The target was a bacterial mannose-6-phosphate isomerase-like protein of the cupin superfamily.

Target sequence: MTDDVRNVDEALSTISDPWQPHRLVSINDYDVKVVKLRGEFVWHTHPDTDELFMVMSGRLTIQLRDRDVVLNPHDVFVVPRGVEHCPKADGDVEAVLFEPQGTVNTGDAGGDRTSELREIG

Starting binder sequence: MRDFYYGFVENEKGNLIFLVMRFKDGKFTYEVNVNDAYDGSKKSIIELKGELKSSDPREAAEELLKIARKKFPAVEEIDAEKILNAPQI

In silico complex, binder last:
């Protein structure tokens, strides 16, 4: 019985839309998410949380204000909290994200995270 | 309340149209970015930017949608919930 084993590639194969992370598993108060990426996102920061990117296929450039970080398959990079970044996919990219569950701090426990993070958007 | 919200839609030409609003110093600013999802040699372009009148996220998102829809018909396909509930990237 292998029912508790999750496969990253199988999970990715069920995703059609880019830029829509799906939670694969949770560990402690963190989520391991899978996502397909295509095109260029927008410049942003996460003031309170670090965010890990691991590329499974394709080439992802994490654009920073002072340099670009190029990630090939199996590369791992952590964007530190407060650092502005803009991910840019070179063609189709498949990635794993690892980060704290939601942005739920004590003052922002509203409903803006529950259904979106638990389901495909 | 979050200080960064985004939503997007892909139009029929393969362009991703991102609607972004950021909260700082009691105000929302916005931008509308467009990039070609299938040609990575092209850079993303900020097509619209400015300030939003409301400091309430839902009202700000509704305002942004009205602004963006004037130039980008594909934005009719998304609503304020898409912007307010977009997952962290």
């Amino acid at each position: 019985m292998t029912d508790d084993v999750r496969n990253v590639d199988e999970a990715l194969s069920t995703i059609s839309d880019p830029w829509q992370p799906h939670r694969l598993v949770s560990i402690n108060d963190y989520d391991v998410k899978v996502v397909k990426l295509r095109g260029e996102f927008v410049w942003h920061t996460h003031p309170d949380t670090d965010e890990l990117f691991m590329v499974m296929s394709g080439r992802l450039t994490i654009q920073l204000r002072d340099r670009d970080v190029v990630l090939n398959p199996h590369d791992v990079f952590v964007v530190p909290r407060g650092v502005e970044h803009c991910p840019k996919a070179d063609g189709d990219v498949e990635a794993v994200l690892f980060e704290p569950q939601g942005t739920v701090n004590t003052g922002d426990a509203g409903g803006d995270r529950t259904s979106e993070l638990r389901e495909i958007g | 309340m979050r200080d960064f919200y985004y939503g997007f839609v892909e139009n029929e030409k393969g362009n991703l149209i991102f609607l972004v609003m950021r909260f700082k110093d009691g105000k929302f600013t916005y931008e509308v970015n467009v990039n070609d999802a299938y040609d990575g040699s092209k850079k993303s372009i900020i097509e619209l930017k400015g300030e939003l009148k409301s400091s309430d996220p839902r009202e700000a998102a509704e305002e942004l949608l009205k602004i963006a829809r004037k130039k980008f018909p594909a934005v009719e396909e998304i609503d304020a919930e898409k912007i307010l509930n977009a997952p962290q990237i």

All structures and changes in binding described here were predicted, not measured.

The first variant combined Phe8Asn, in the binder's first strand, with Gln88Glu, in its tail. Phe8 had rested against target Trp19, while Gln88 had touched target His46 and hydrogen-bonded to Thr49 and Glu99. The ranking was essentially unchanged, and the starting design remained the baseline. Asn8 hydrogen-bonded to target Gln20 and Glu88 kept only the His46 contact, so gains and losses may have cancelled.

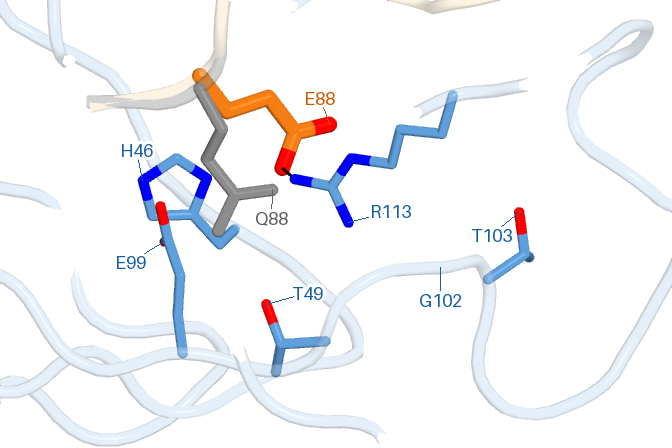
Gln88Glu near target His46, Thr49 and Glu99, with the old side chain gray, the new one orange and target residues blue. Throughout, dashed lines are the polar contacts of just the one model drawn; the text goes by what most predictions agree on, which may be fewer bonds.

Phe8Asn was next paired with Gly7Tyr, replacing the binder's ring on target Trp19 and a glycine without lasting contacts. This variant ranked better and became the baseline. Asn8 hydrogen-bonded to the backbone of target Pro18 and, through its own backbone, to Gln20, which Tyr7 grazed. Tyrosine favors strands more than glycine does and may have steadied this segment, although neither mutation was tested alone.

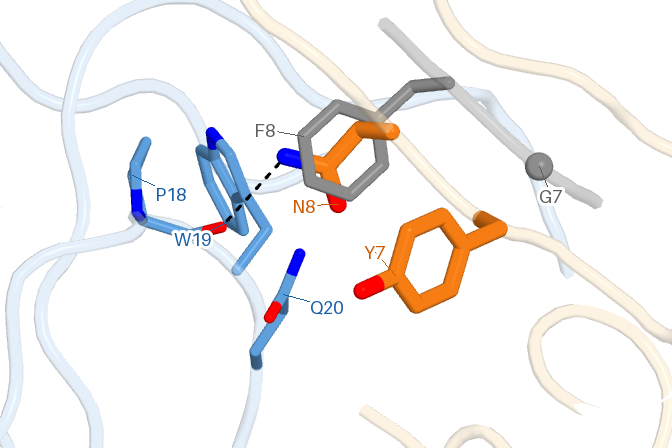
Gly7Tyr and Phe8Asn beside target Pro18, Trp19 and Gln20.

Gly40Pro and Gln88Glu altered a binder loop glycine that skimmed target Lys88 and the glutamine now hydrogen-bonded to target His46. The pair was predicted to boost binding and was kept. The backbone of Pro40 hydrogen-bonded to Lys88, while Glu88 lay against His46 without the hydrogen bond. Proline may have stiffened the loop in a useful shape, but its contribution was not isolated.

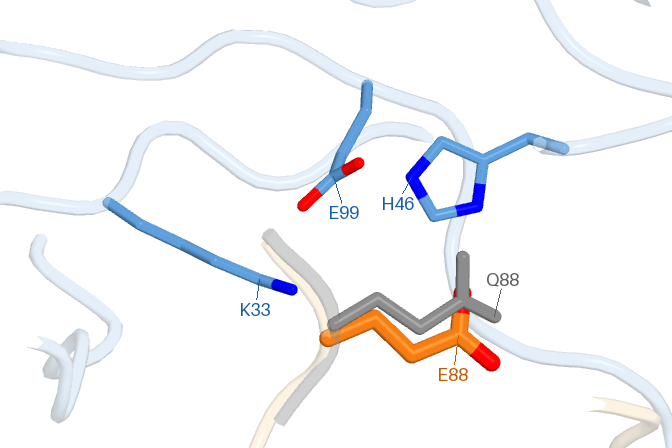
Gln88Glu among target Lys33, His46 and Glu99.

Tyr6Ser and Asn8Phe returned to the binder's first strand. Tyr6 had lain against target Phe41 and hydrogen-bonded to the Trp19 backbone, and Asn8 had bonded to target Pro18 and Gln20. The variant ranked far worse. Ser6 scarcely reached the target, and Phe8 touched target Pro18, Trp19 and Gln20 without hydrogen bonds. Its packing apparently could not make up for the lost tyrosine and polar contacts.

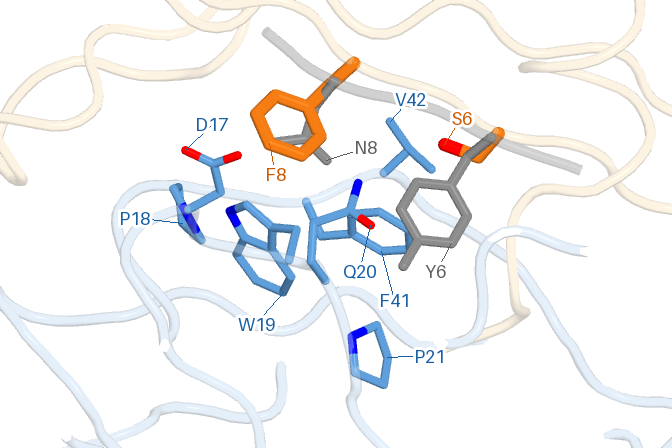
Tyr6Ser and Asn8Phe with target Pro18, Trp19, Gln20 and Phe41.

Asn35Ile removed a third-strand binder amide hydrogen-bonded to the backbone of target Glu40, and Glu88Met replaced the residue against target His46. By the model, this variant was far less likely to bind. Both new side chains kept their neighbors, but Glu40 lost hydrogen bonds from binder positions 35 and 44, suggesting that it needed polar partners.

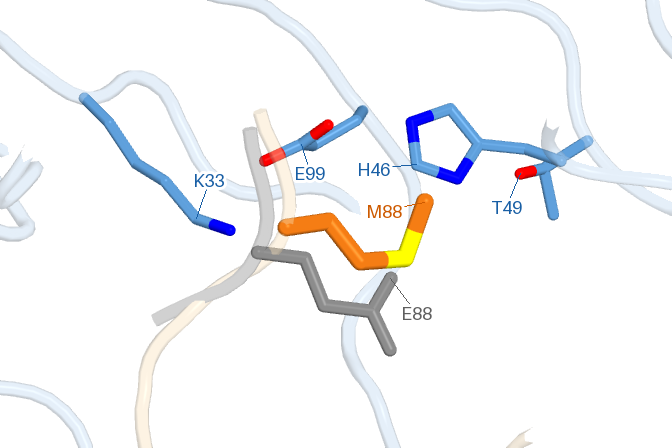
Glu88Met near target Lys33, His46, Thr49 and Glu99.

Asp36Asn and Ala37Tyr changed adjacent binder residues, one brushing target Gly39 and the other nestled against target Arg38. Predicted binding diminished sharply. Asn36 had no stable partner, and Tyr37 still met Arg38. The ring may have been too bulky for this loop, though the contacts did not clearly explain the drop.

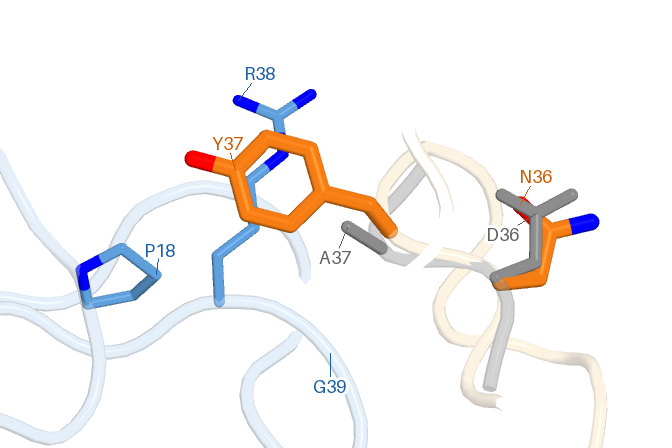
Asp36Asn and Ala37Tyr near target Pro18, Arg38 and Gly39.

Phe18Asn and Ile89Thr made two hydrophobic binder residues polar. Phe18, in the second strand, had contacted target Trp19, Glu40, Phe41 and Val42. The terminal Ile89 had sat against target Trp19, Pro21, Phe41 and Phe53, its backbone hydrogen-bonded to His44 and His46. The result ranked far worse, and the binder could not be placed reliably. Small polar side chains probably covered this largely aromatic surface poorly.

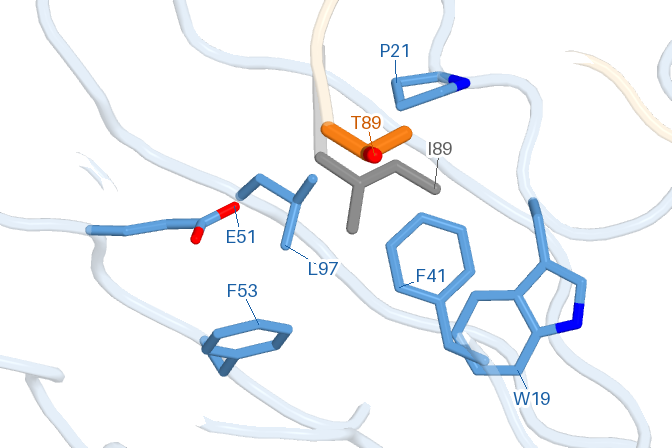
Ile89Thr with target Trp19, Pro21, Phe41 and Phe53.

In the baseline, binder Tyr7 leaned on target Gln20 and binder Glu88 on target His46. Tyr7Phe with Glu88Pro was predicted to diminish binding greatly. Phe7 preserved the Gln20 contact, whereas Pro88 only glanced off His46 and its surroundings. Proline's restricted backbone may have kept the tail from settling.

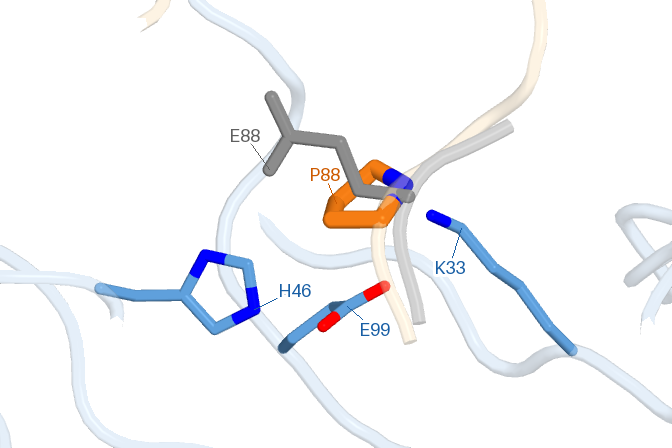
Glu88Pro beside target Lys33, His46 and Glu99.

Tyr7Asn and Phe18Met removed two binder rings, one on target Gln20 and one spanning target Trp19, Glu40, Phe41 and Val42. This variant ranked worse. Asn7 hydrogen-bonded to Gln20, but Met18 reached only Phe41 and Val42. Reduced packing may have outweighed the gains, which included a salt bridge from binder Glu10 to target Arg38.

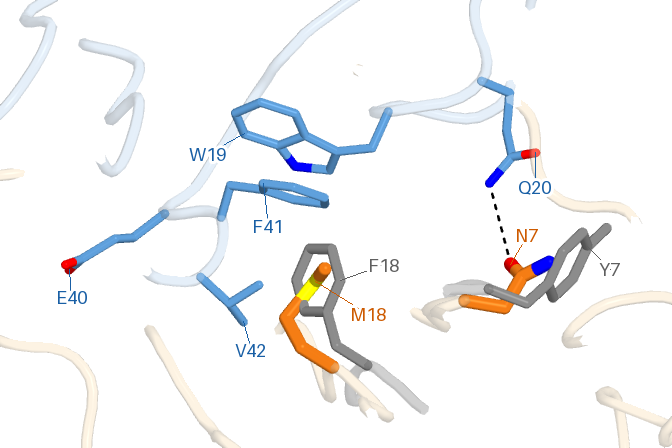
Tyr7Asn and Phe18Met with target Trp19, Gln20, Phe41 and Val42.

Asn33Gln lengthened a third-strand binder side chain touching target Val42, and Pro87Gly removed a tail proline resting on target Pro21. The model made this variant more likely to bind, and it became the baseline. Gln33 stayed on Val42, while Gly87 made only faint contact with target Pro21 and Leu117. The contacts offered no clear explanation, although a freer tail might have seated more easily.

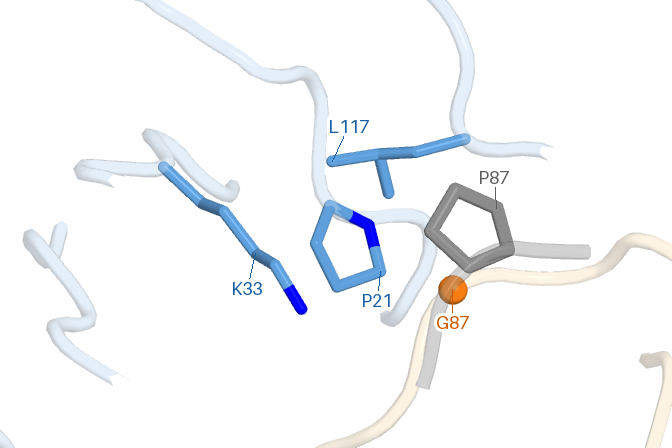
Pro87Gly near target Pro21, Lys33 and Leu117.

Leu84Asp and Asn85Leu fell in the binder's second helix, where Leu84 had no regular target partner and Asn85 touched target Glu116. Predicted binding stayed about level, and the baseline was retained. Asp84 remained unengaged and Leu85 lightly brushed target Glu116 and Leu117, suggesting that these positions contributed little.

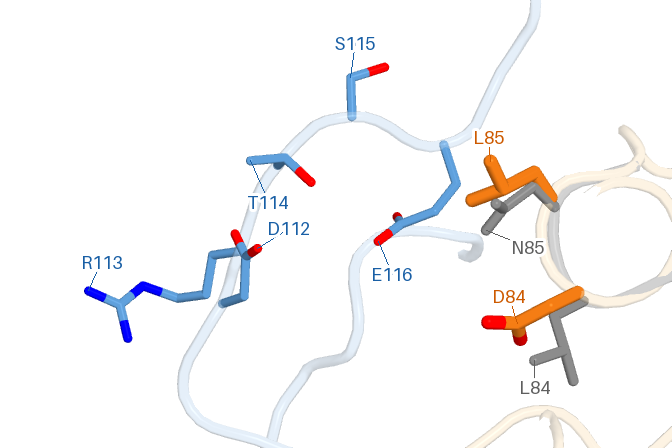
Leu84Asp and Asn85Leu beside the target stretch from Asp112 to Glu116.

Asn35Lys replaced the binder amide bonded to the backbone of target Glu40, and Ala86Asn a tail residue just within reach of target Gln20 and Glu116. The variant ranked worse. Lys35 formed a salt bridge with Glu40 and a hydrogen bond to the target's Phe41 backbone, and Asn86 met Gln20. However, binder Asn8 and Ala37 lost hydrogen bonds to target Gln20 and Arg38, respectively. The new contacts may have come at the expense of the wider fit.

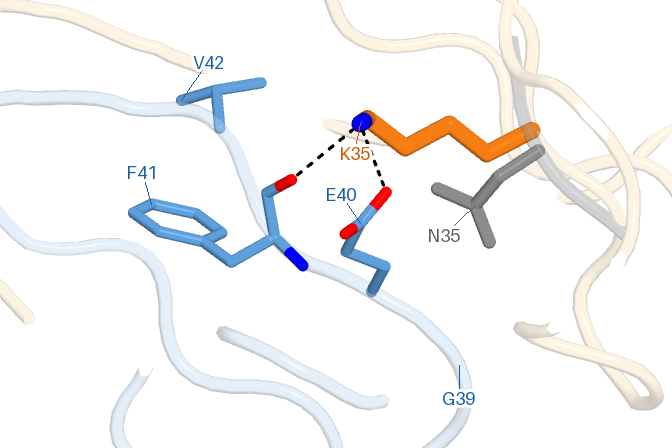
Asn35Lys with target Gly39, Glu40, Phe41 and Val42.

Tyr6Arg exchanged the binder tyrosine that engaged target Trp19 and Phe41, while Glu81Asp shortened a second-helix residue grazing target Arg113. The variant was far less likely to bind, by the model, and yielded no dependable arrangement. As with the serine variant, losing the ring at position 6 was a plausible cause, though both carried a second mutation.

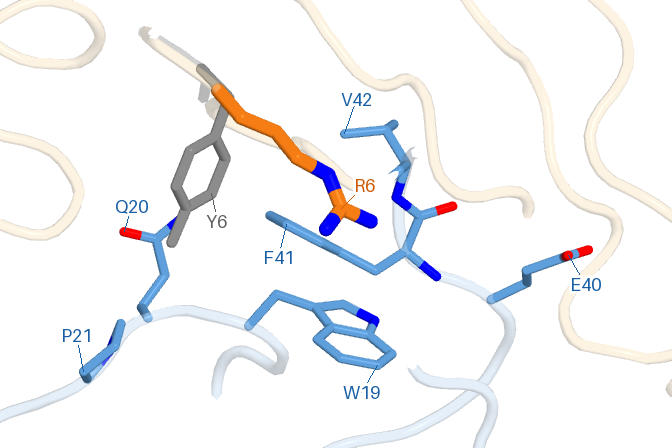
Tyr6Arg laid onto the baseline pose, near target Trp19, Phe41 and Val42.

Ala37Tyr was then combined with Arg58Gln. Binder Ala37 had touched target Arg38 and made a backbone hydrogen bond to it, and Arg58, in the binder's first helix, had sat near the like-charged target Arg113. The pair was predicted to diminish binding. Gln58 removed that charge pairing, but Tyr37 lacked the hydrogen bond and binder Tyr38 lost its contact with Arg38. Both variants with Tyr37 had thus fallen behind, consistent with crowding.

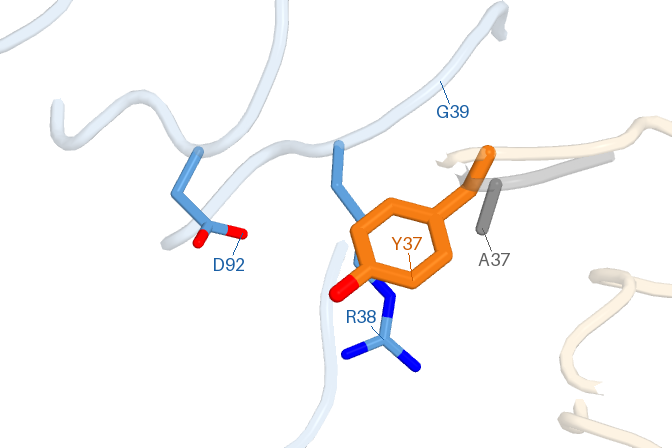
Ala37Tyr near target Arg38, Gly39 and Asp92.

Pro40Glu and Glu88Pro changed the binder residue whose backbone bonded to target Lys88 and the one lying against target His46, close to Glu99. The variant ranked far worse. Binder Glu40 kept the bond and added one to target Gly91, but approached the negative target Asp90. Pro88 traded His46 for Glu99. Either charge repulsion or a constrained tail could have been responsible.

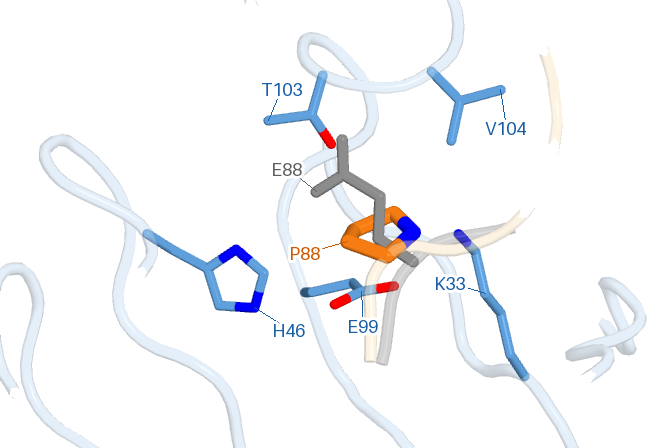
Glu88Pro among target Lys33, His46, Glu99 and Thr103.

Tyr5Gly and Val20Lys altered the binder's first two strands. Tyr5 had made no consistent target contact, and Val20 had packed against target Val42. Predicted binding fell steeply, with no convincing placement of the binder. Glycine may have weakened the sheet, and lysine may have put a charge on a hydrophobic surface.

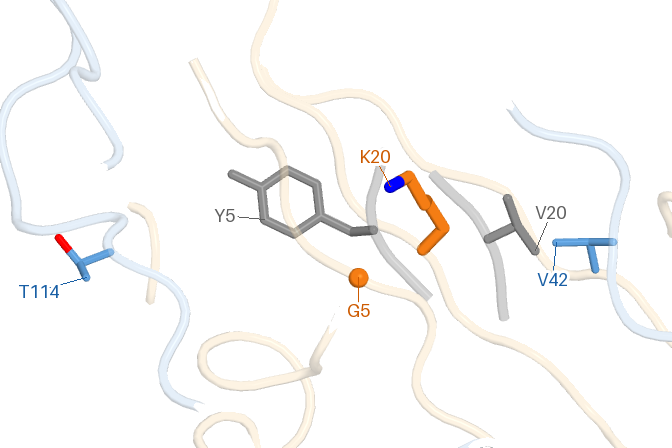
Tyr5Gly and Val20Lys with target Val42 and Thr114.

The best design carried Gly7Tyr, Phe8Asn, Asn33Gln, Gly40Pro, Pro87Gly and Gln88Glu. It ranked far better than the start, and its interface was predicted with confidence.

Final binder sequence: MRDFYYYNVENEKGNLIFLVMRFKDGKFTYEVQVNDAYDPSKKSIIELKGELKSSDPREAAEELLKIARKKFPAVEEIDAEKILNAGEI

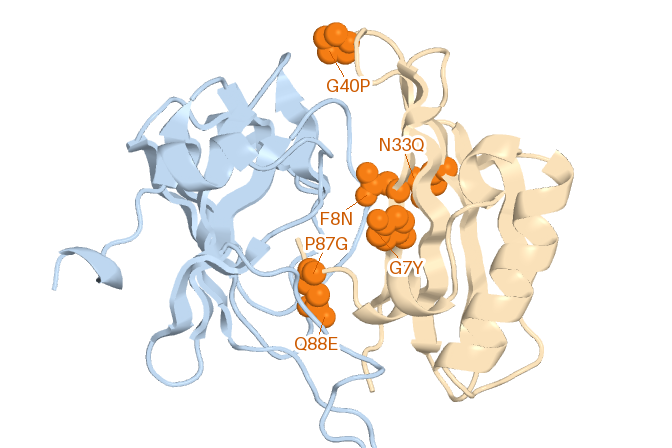
The final complex, with the target pale blue, the binder pale orange and side chains that differ from the start as orange spheres.

The predictions favored hydrophobic cover for target Trp19, Phe41 and Val42, supplied by aromatic binder residues Phe4, Tyr6 and Phe18 and aliphatic Val20 and Ile89. Around that patch they favored hydrogen bonds: binder Asn8 to target Pro18 and Gln20, binder Asn35 and Ser44 to target Glu40, and the Ile89 backbone to target His44 and His46. The preferred binder also had tyrosine at 7, glutamine at 33, a small residue at 37, proline at 40, and glycine and glutamate at 87 and 88.

Because mutations came in pairs, preferences at single positions remained inferences. Within that limit, the predictions argued against removing the rings at binder positions 6 and 18, placing polar or charged side chains at 20 or 89, replacing Asn35 with isoleucine or lysine, and introducing tyrosine at 37 or proline at 88.